Scientist: What kind of surface does the binder cover?

Colleague: A patch of strands, helix and loop on an NR LBD domain-containing protein from Rhabditida. All structures and binding effects here come from computation, not from measurement.

Scientist: The target sequence is MGREKDVSTRLIRPTIPEFDISRLLLFVERWDPDWEHDASIKIFDEGIAQYMLTDIESHYKYMAALILSKPSLRCRLVDKEPDDILDAEGNRITLVRRFRPAFV

The starting binder, a nanobody numbered sequentially along its chain, is QVQLVESGGGLVQPGGRLRLSCAASGFSISNNVVQWYRQSPGTERELVAAIVVEDGFGDYGDSVKGRFTISRDNAKTTVYLEMNSLKPEDTATYYCSAEYRDTQYWGRGTQVTVSS

The predicted pose of the binder on its target:
């Protein structure tokens, strides 16, 4: 049973320190309307109003959703808090656990 | 100076109702996420509910979902926590909290006691 939840984008936080701008722009340019509702964006519940993104693809979809001014997203709640994320090259990315967007 | 002030706590019987308020001075909360926490003696602070003040989106802990409602006034200057169907387990000091300029601010708390 995959748990799904509609969550305000203001309550979701990125947990990687940097984004590839070219990749982010591709997610915006090729935005799939289904991503808003299909629960393909995965989050971990850190506590009420604190949801961390758990994988690289979810980060890019989330950031694209912010650029496109989506107020909320249907997300999949995962059961296990991720330690670190591996990028496409296999490099370890240390998660940022404070509630702050990385791009301001 | 930046302050958050809670009010509305008190003594109530099980099944009762209370409404807590949280107001800010020294800054505007209209663009903030405001959170309600509670703490009983000998426990860690527990996040109870939060609201995105700009649009009114609220989120809740499982232990209070369906019984508590977080909201704000039309002017977006005060946040409320309406507590219904109160239980002895809800007895705690309730704190509101918000971030301002990268610092988390806390009120001094308001006591809620649920006892017959």
């Amino acid at each position: 049973m995959g748990r799904e939840k509609d969550v305000s984008t203001r309550l979701i936080r990125p947990t990687i320190p940097e984004f590839d701008i070219s990749r982010l722009l591709l997610f915006v340019e090729r935005w799939d309307p289904d991503w808003e509702h299909d629960a393909s964006i995965k989050i971990f519940d850190e506590g009420i109003a604190q949801y961390m993104l758990t994988d690289i693809e979810s980060h890019y979809k989330y950031m694209a959703a912010l650029i496109l001014s989506k107020p909320s997203l249907r997300c999949r709640l995962v059961d296990k808090e991720p330690d670190d994320i591996l990028d496409a090259e296999g490099n370890r990315i240390t998660l940022v656990r404070r509630f702050r967007p990385a791009f301001v | 100076q930046v302050q958050l002030v809670e009010s509305g706590g008190g003594l109530v019987q099980p099944g009762g109702r209370l409404r807590l308020s949280c107001a800010a001075s020294g800054f505007s909360i209209s663009n903030n996420v405001v959170q309600w926490y509670r703490q009983s003696p000998g426990t860690e602070r527990e996040l109870v509910a939060a609201i995105v003040v700009e649009d009114g989106f609220g989120d809740y802990g499982d232990s209070v979902k369906g019984r508590f409602t977080i909201s704000r006034d039309n002017a977006k200057t005060t946040v409320y926590l309406e507590m219904n169907s109160l239980k002895p387990e809800d007895t705690a000091t309730y704190y509101c909290s918000a971030e301002y300029r990268d610092t988390q601010y806390w009120g001094r708390g308001t006591q809620v006691t649920v006892s017959s």

Could you give me your verdict on D55E+F57R in the binder's CDR2: a help, a hindrance, or neither?

Colleague: A predicted hindrance. The replacements lengthen an acid and trade an aromatic ring for a positive charge. Neither the start nor this variant settles into a reliable pose, so there are no contacts to compare.

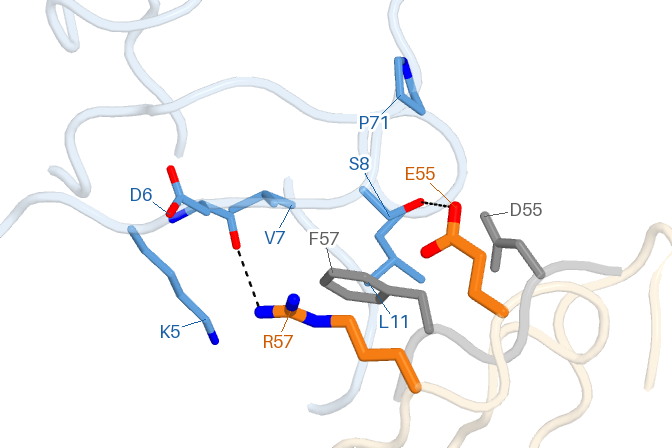
D55E+F57R near target K5, D6, V7, S8 and L11, with old side chains gray, new ones orange and target residues blue. In every panel, a dashed line is a polar contact in that particular model; a bond that most other predictions lack is treated as absent in the text.

Scientist: Does F57M make it bind better?

Colleague: No, predicted binding is worse. Methionine keeps the hydrophobic character without the flat ring, and the pose stays uncertain.

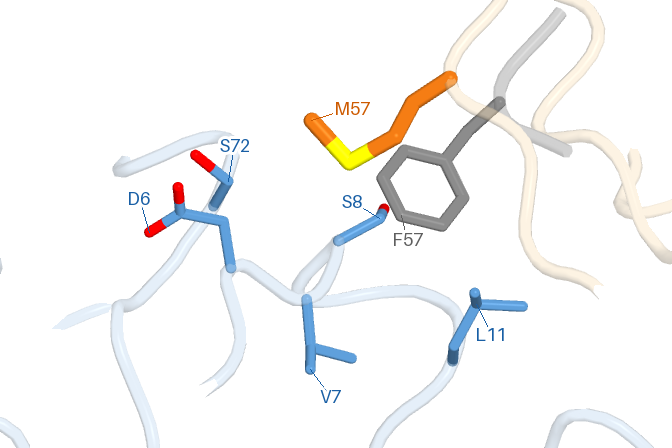
F57M with target D6, V7, S8, L11 and S72.

Scientist: Is binding lower or higher after E54W?

Colleague: Lower, as modelled. This CDR2 position gives up a negative charge for a bulky ring, with no dependable placement to show why that costs.

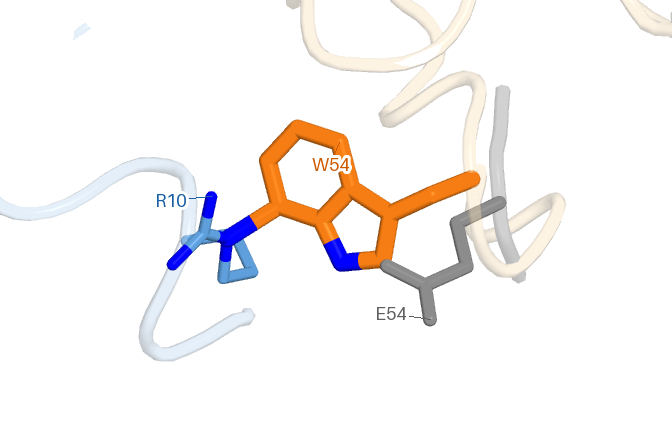
E54W with target R10.

Scientist: Does V52I+D102E compromise recognition?

Colleague: Yes, in the prediction. Each side chain gains a carbon, in CDR2 and CDR3 respectively. The docking remains unresolved, and neither can be blamed individually.

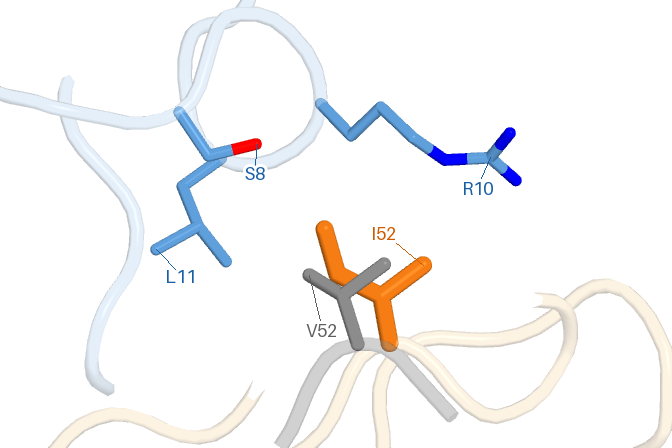
V52I with target S8, R10 and L11.

Scientist: Estimate whether V52Q improves, impairs or maintains binding.

Colleague: The prediction is that it impairs it. A compact hydrophobic side chain becomes longer and polar, again without a trustworthy interface.

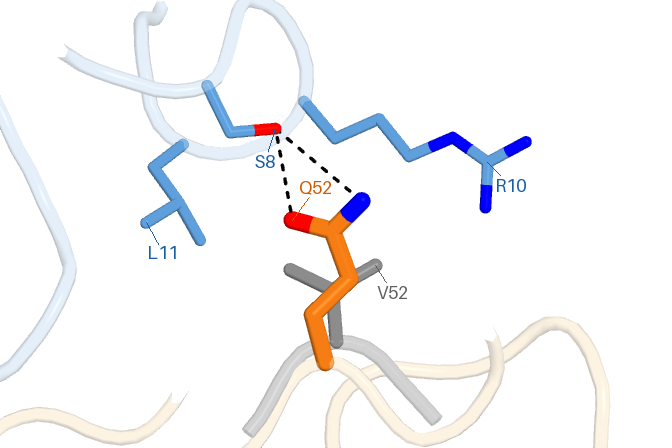
V52Q with target S8, R10 and L11.

Scientist: Can F57K+D102N out-bind the best design so far?

Colleague: No, it is predicted to fall short of the start. CDR2 swaps a ring for a positive charge and CDR3 loses an acid, but no clear binding mode emerges.

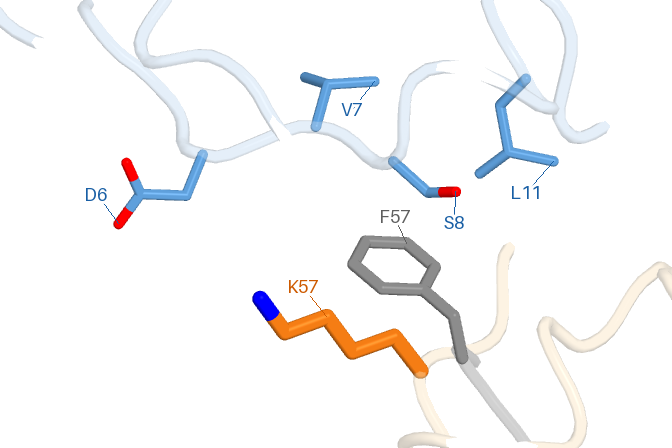
F57K with target D6, V7, S8 and L11.

Scientist: What is your verdict on Q35Y+D59L?

Colleague: A hindrance, by computation. An aromatic enters at the end of CDR1 and leucine replaces a CDR2 acid. Where this more hydrophobic binder sits is too uncertain to interpret.

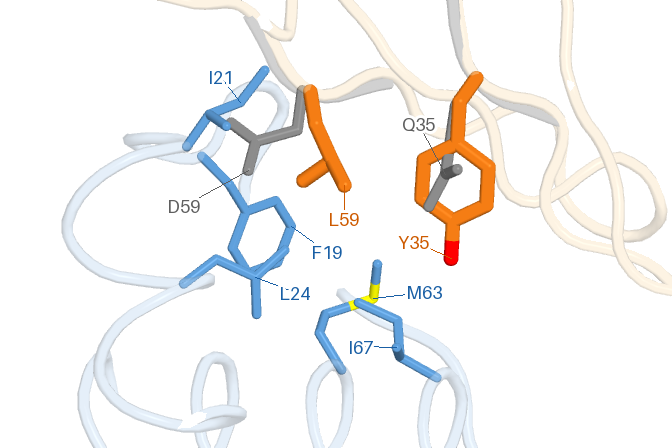
Q35Y+D59L, with the old binder laid onto the new pose, near target F19, I21, L24, M63 and I67.

Scientist: Does V33W improve binding?

Colleague: No, it is expected to bind worse. CDR1 takes on a much larger side chain, but without a firm pose I cannot say whether crowding is responsible.

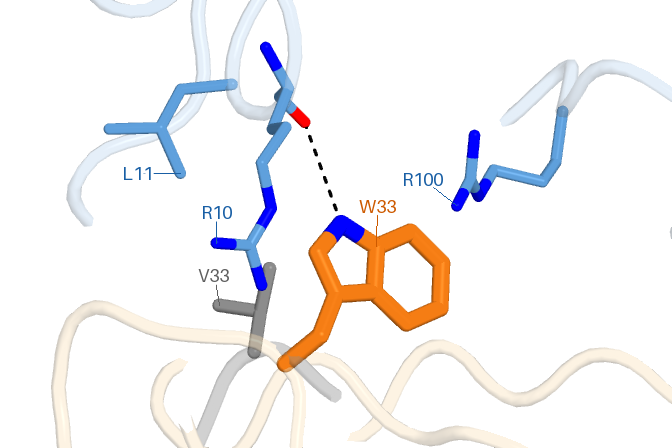
V33W with target R10, L11 and R100.

Scientist: Lower or higher after V52W+D59W?

Colleague: Predicted binding is lower. These large rings give CDR2 plenty of surface to bury, yet produce no convincing fit.

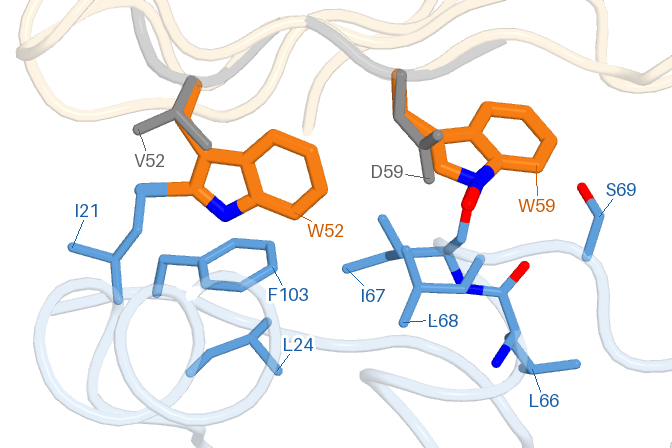
V52W+D59W, with the old binder laid onto the new pose, near target I21, L24, L66, I67 and F103.

Scientist: Does V33Y+D102T compromise recognition?

Colleague: Yes, modelled recognition suffers. CDR1 gains an aromatic and CDR3 loses a charge. The placement is still doubtful, so we keep the starting design.

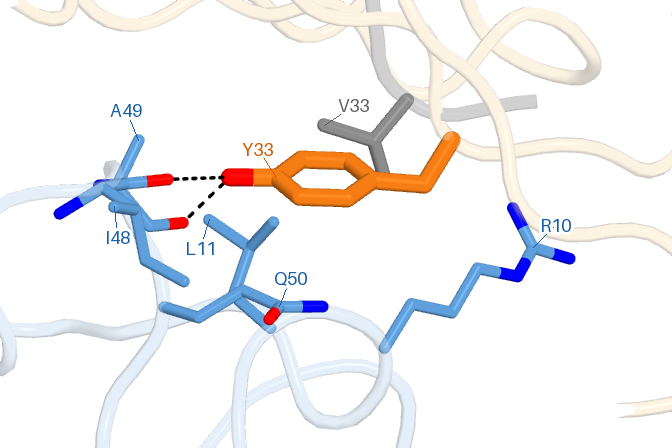
V33Y with target R10, L11, I48, A49 and Q50.

Scientist: What is your estimate for N32E?

Colleague: It is predicted to improve binding, and becomes the best design so far. A usable pose now appears, with E32 in CDR1 just grazing the target's R10. An acid near that arginine may be electrostatically favorable, though so light a touch hardly explains the gain.

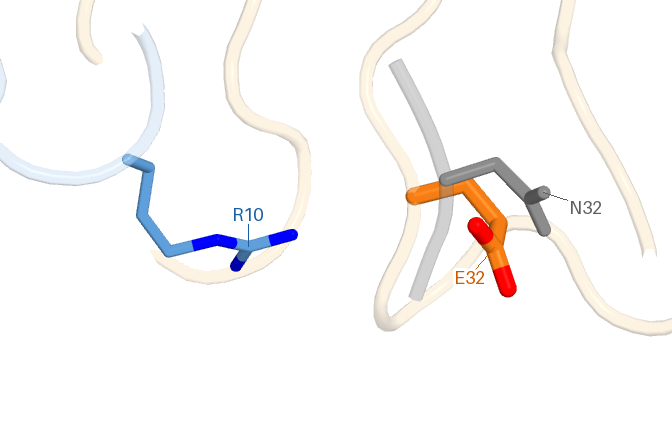
N32E with target R10.

Scientist: Can Q35M+F57H out-bind that design?

Colleague: No, it falls short in the prediction. Binder Q35 makes no consistent contact, whereas F57 rests against the target's V7, S8 and L11. After the replacements the pose is unreliable. Histidine's smaller, more polar ring may cover that patch poorly, but methionine could contribute too.

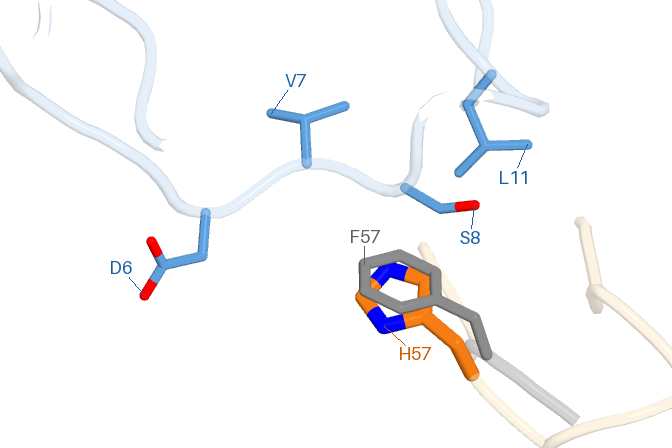
F57H with target D6, V7, S8 and L11.

Scientist: Is V33I+F57W a help or a hindrance?

Colleague: A predicted help, so both join N32E. Binder I33 leans on the target's L11, as valine does. W57 keeps V7 and S8, leaves L11, and reaches D6 and S72. The broader ring plausibly covers the strands better, although this step cannot separate its effect from isoleucine's.

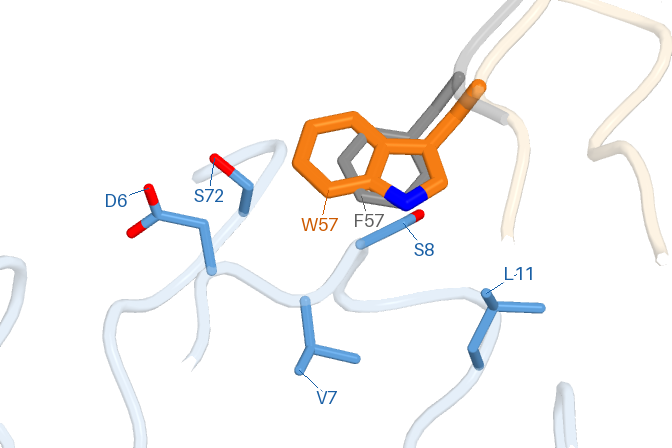
F57W with target D6, V7, S8, L11 and S72.

Scientist: Does W57S make it bind better?

Colleague: No, predicted binding is far worse. Tryptophan lies across the target's D6, V7, S8 and S72, and with serine the pose loses its definition. This single replacement suggests that the ring is an anchor, consistent with the earlier methionine result.

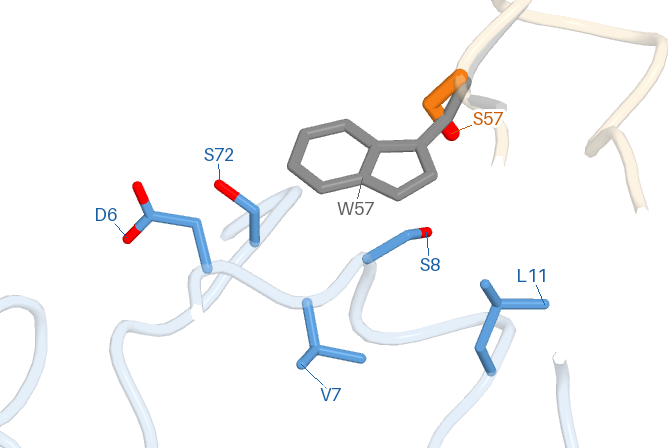
W57S, laid onto the earlier design's pose, with target D6, V7, S8, L11 and S72.

Scientist: Is binding lower or higher after Q35H+D59N?

Colleague: Much lower, as computed. Binder D59 forms a salt bridge with the target's K5, hydrogen-bonds to Y51 and the A49 backbone, and nestles against L11, I48 and Y51. Q35 has no stable partner, and the variant has no dependable pose. Asparagine keeps the shape but cannot form the salt bridge, a plausible cause, though histidine may share the blame.

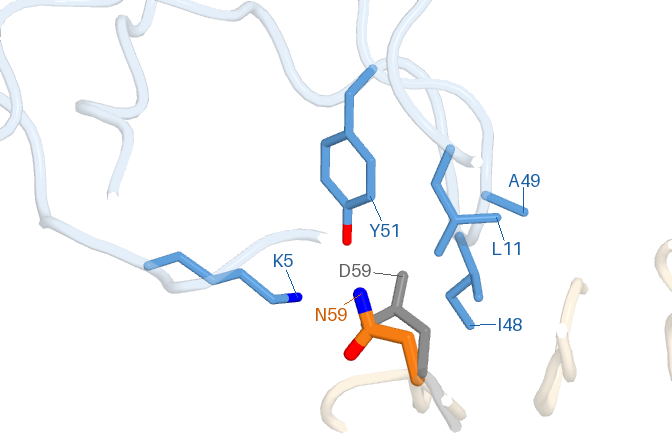
D59N, laid onto the earlier design's pose, with target K5, L11, I48, A49 and Y51.

Scientist: Does V52A compromise recognition?

Colleague: Yes, severely, in the model. Binder V52 fits against the target's R10 and L11, while alanine leaves the docking uncertain. Since glutamine also loses, as do pairs containing isoleucine or tryptophan, I infer that this spot suits valine's particular size and shape.

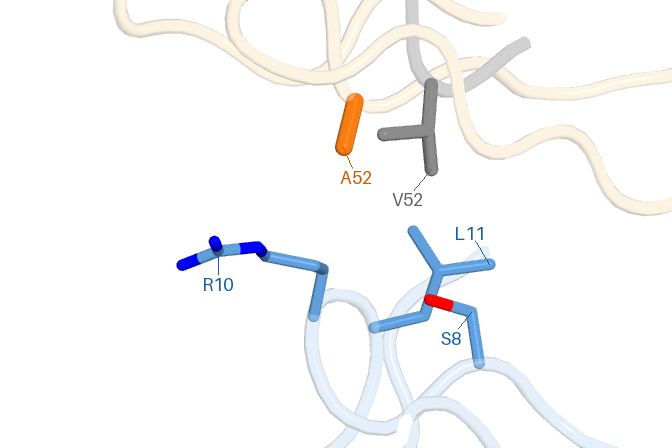
V52A with target S8, R10 and L11.

Scientist: Would A50L improve, impair or maintain binding?

Colleague: It is expected to impair it greatly. Binder A50, in CDR2, only brushes the target's loop at I48 and A49, and leucine yields no credible pose. A light contact need not mean spare room, and the larger side chain may crowd the loop.

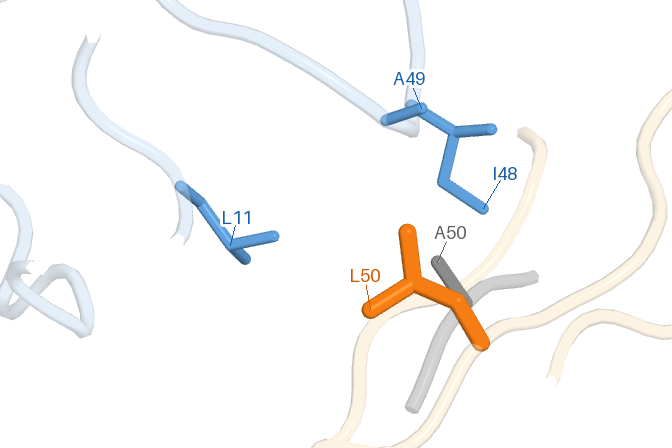
A50L with target L11, I48 and A49.

Scientist: Can E54Y out-bind the best design so far?

Colleague: No, it is predicted to fall far short. Binder E54 makes a salt bridge with the target's R10, which neutral tyrosine cannot do, and the pose becomes unsettled. With tryptophan also losing here, the charge seems more valuable than aromatic surface.

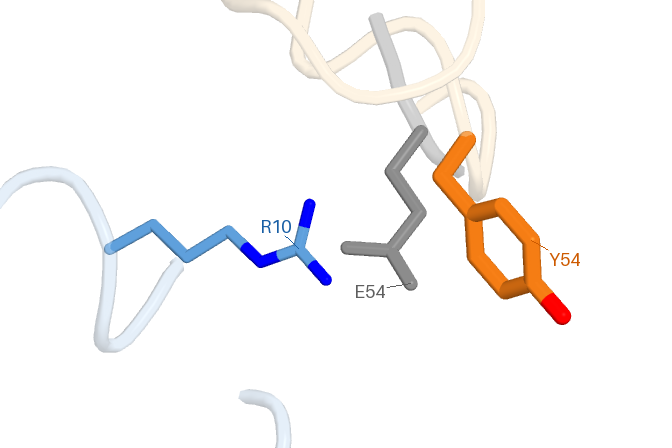
E54Y with target R10.

Scientist: And your verdict on N31D+Q35R, both in CDR1?

Colleague: A large predicted help, and both are kept. Binder D31 retains asparagine's backbone hydrogen bond to the target's R10 while adding negative charge nearby. Where glutamine has no steady partner, R35 hydrogen-bonds to the backbone of the target's I48 and A49, and binder D59 now packs against A49. Arginine's reach and hydrogen-bond donors may suit the loop's carbonyls better than the tyrosine, methionine or histidine in earlier pairs. Still, no variant isolates either replacement.

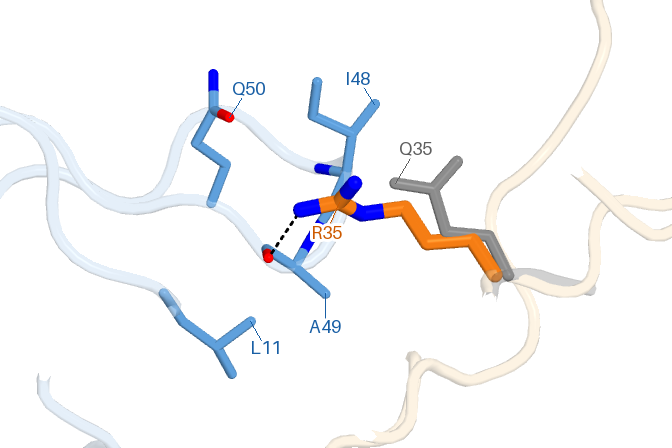
Q35R with target L11, I48, A49 and Q50.

Scientist: Which design comes out best overall?

Colleague: The one carrying N31D+N32E+V33I+Q35R+F57W. It is predicted to bind far better than the start, with a confidently modelled interface. Its sequence is QVQLVESGGGLVQPGGRLRLSCAASGFSISDEIVRWYRQSPGTERELVAAIVVEDGWGDYGDSVKGRFTISRDNAKTTVYLEMNSLKPEDTATYYCSAEYRDTQYWGRGTQVTVSS

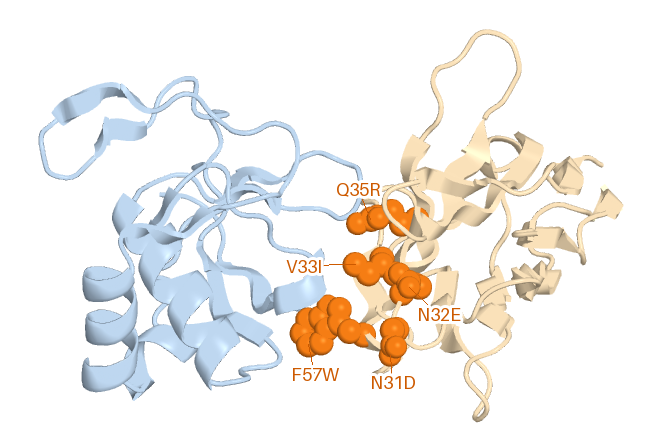
The whole final complex, with the target pale blue, the binder pale orange and side chains that differ from the start as orange spheres.

Scientist: So what does this target want from a binder?

Colleague: The predictions favor a broad aromatic, W57, over the target's D6, V7, S8 and S72, and modest branched hydrophobics, I33 and V52, against its R10 and L11. They favor an acid at binder position 59 to pair with the target's K5 and hydrogen-bond to Y51. At the target's I48 and A49, they favor a long hydrogen-bond donor, R35, with framework L47 packing against the loop and A50 staying small.

Acids at binder positions 31, 32 and 54 also appear to suit the surroundings of the target's R10, although of these only D31's backbone hydrogen bond stands out in the final interface. Framework K65 lies near the target's K5, a possible repulsion that no step tests.

The predictions argue against shrinking W57, replacing V52, enlarging A50, or putting aromatics at 33 or 54. Removing the charge at 59 also looks unfavorable, though that evidence comes only from paired replacements.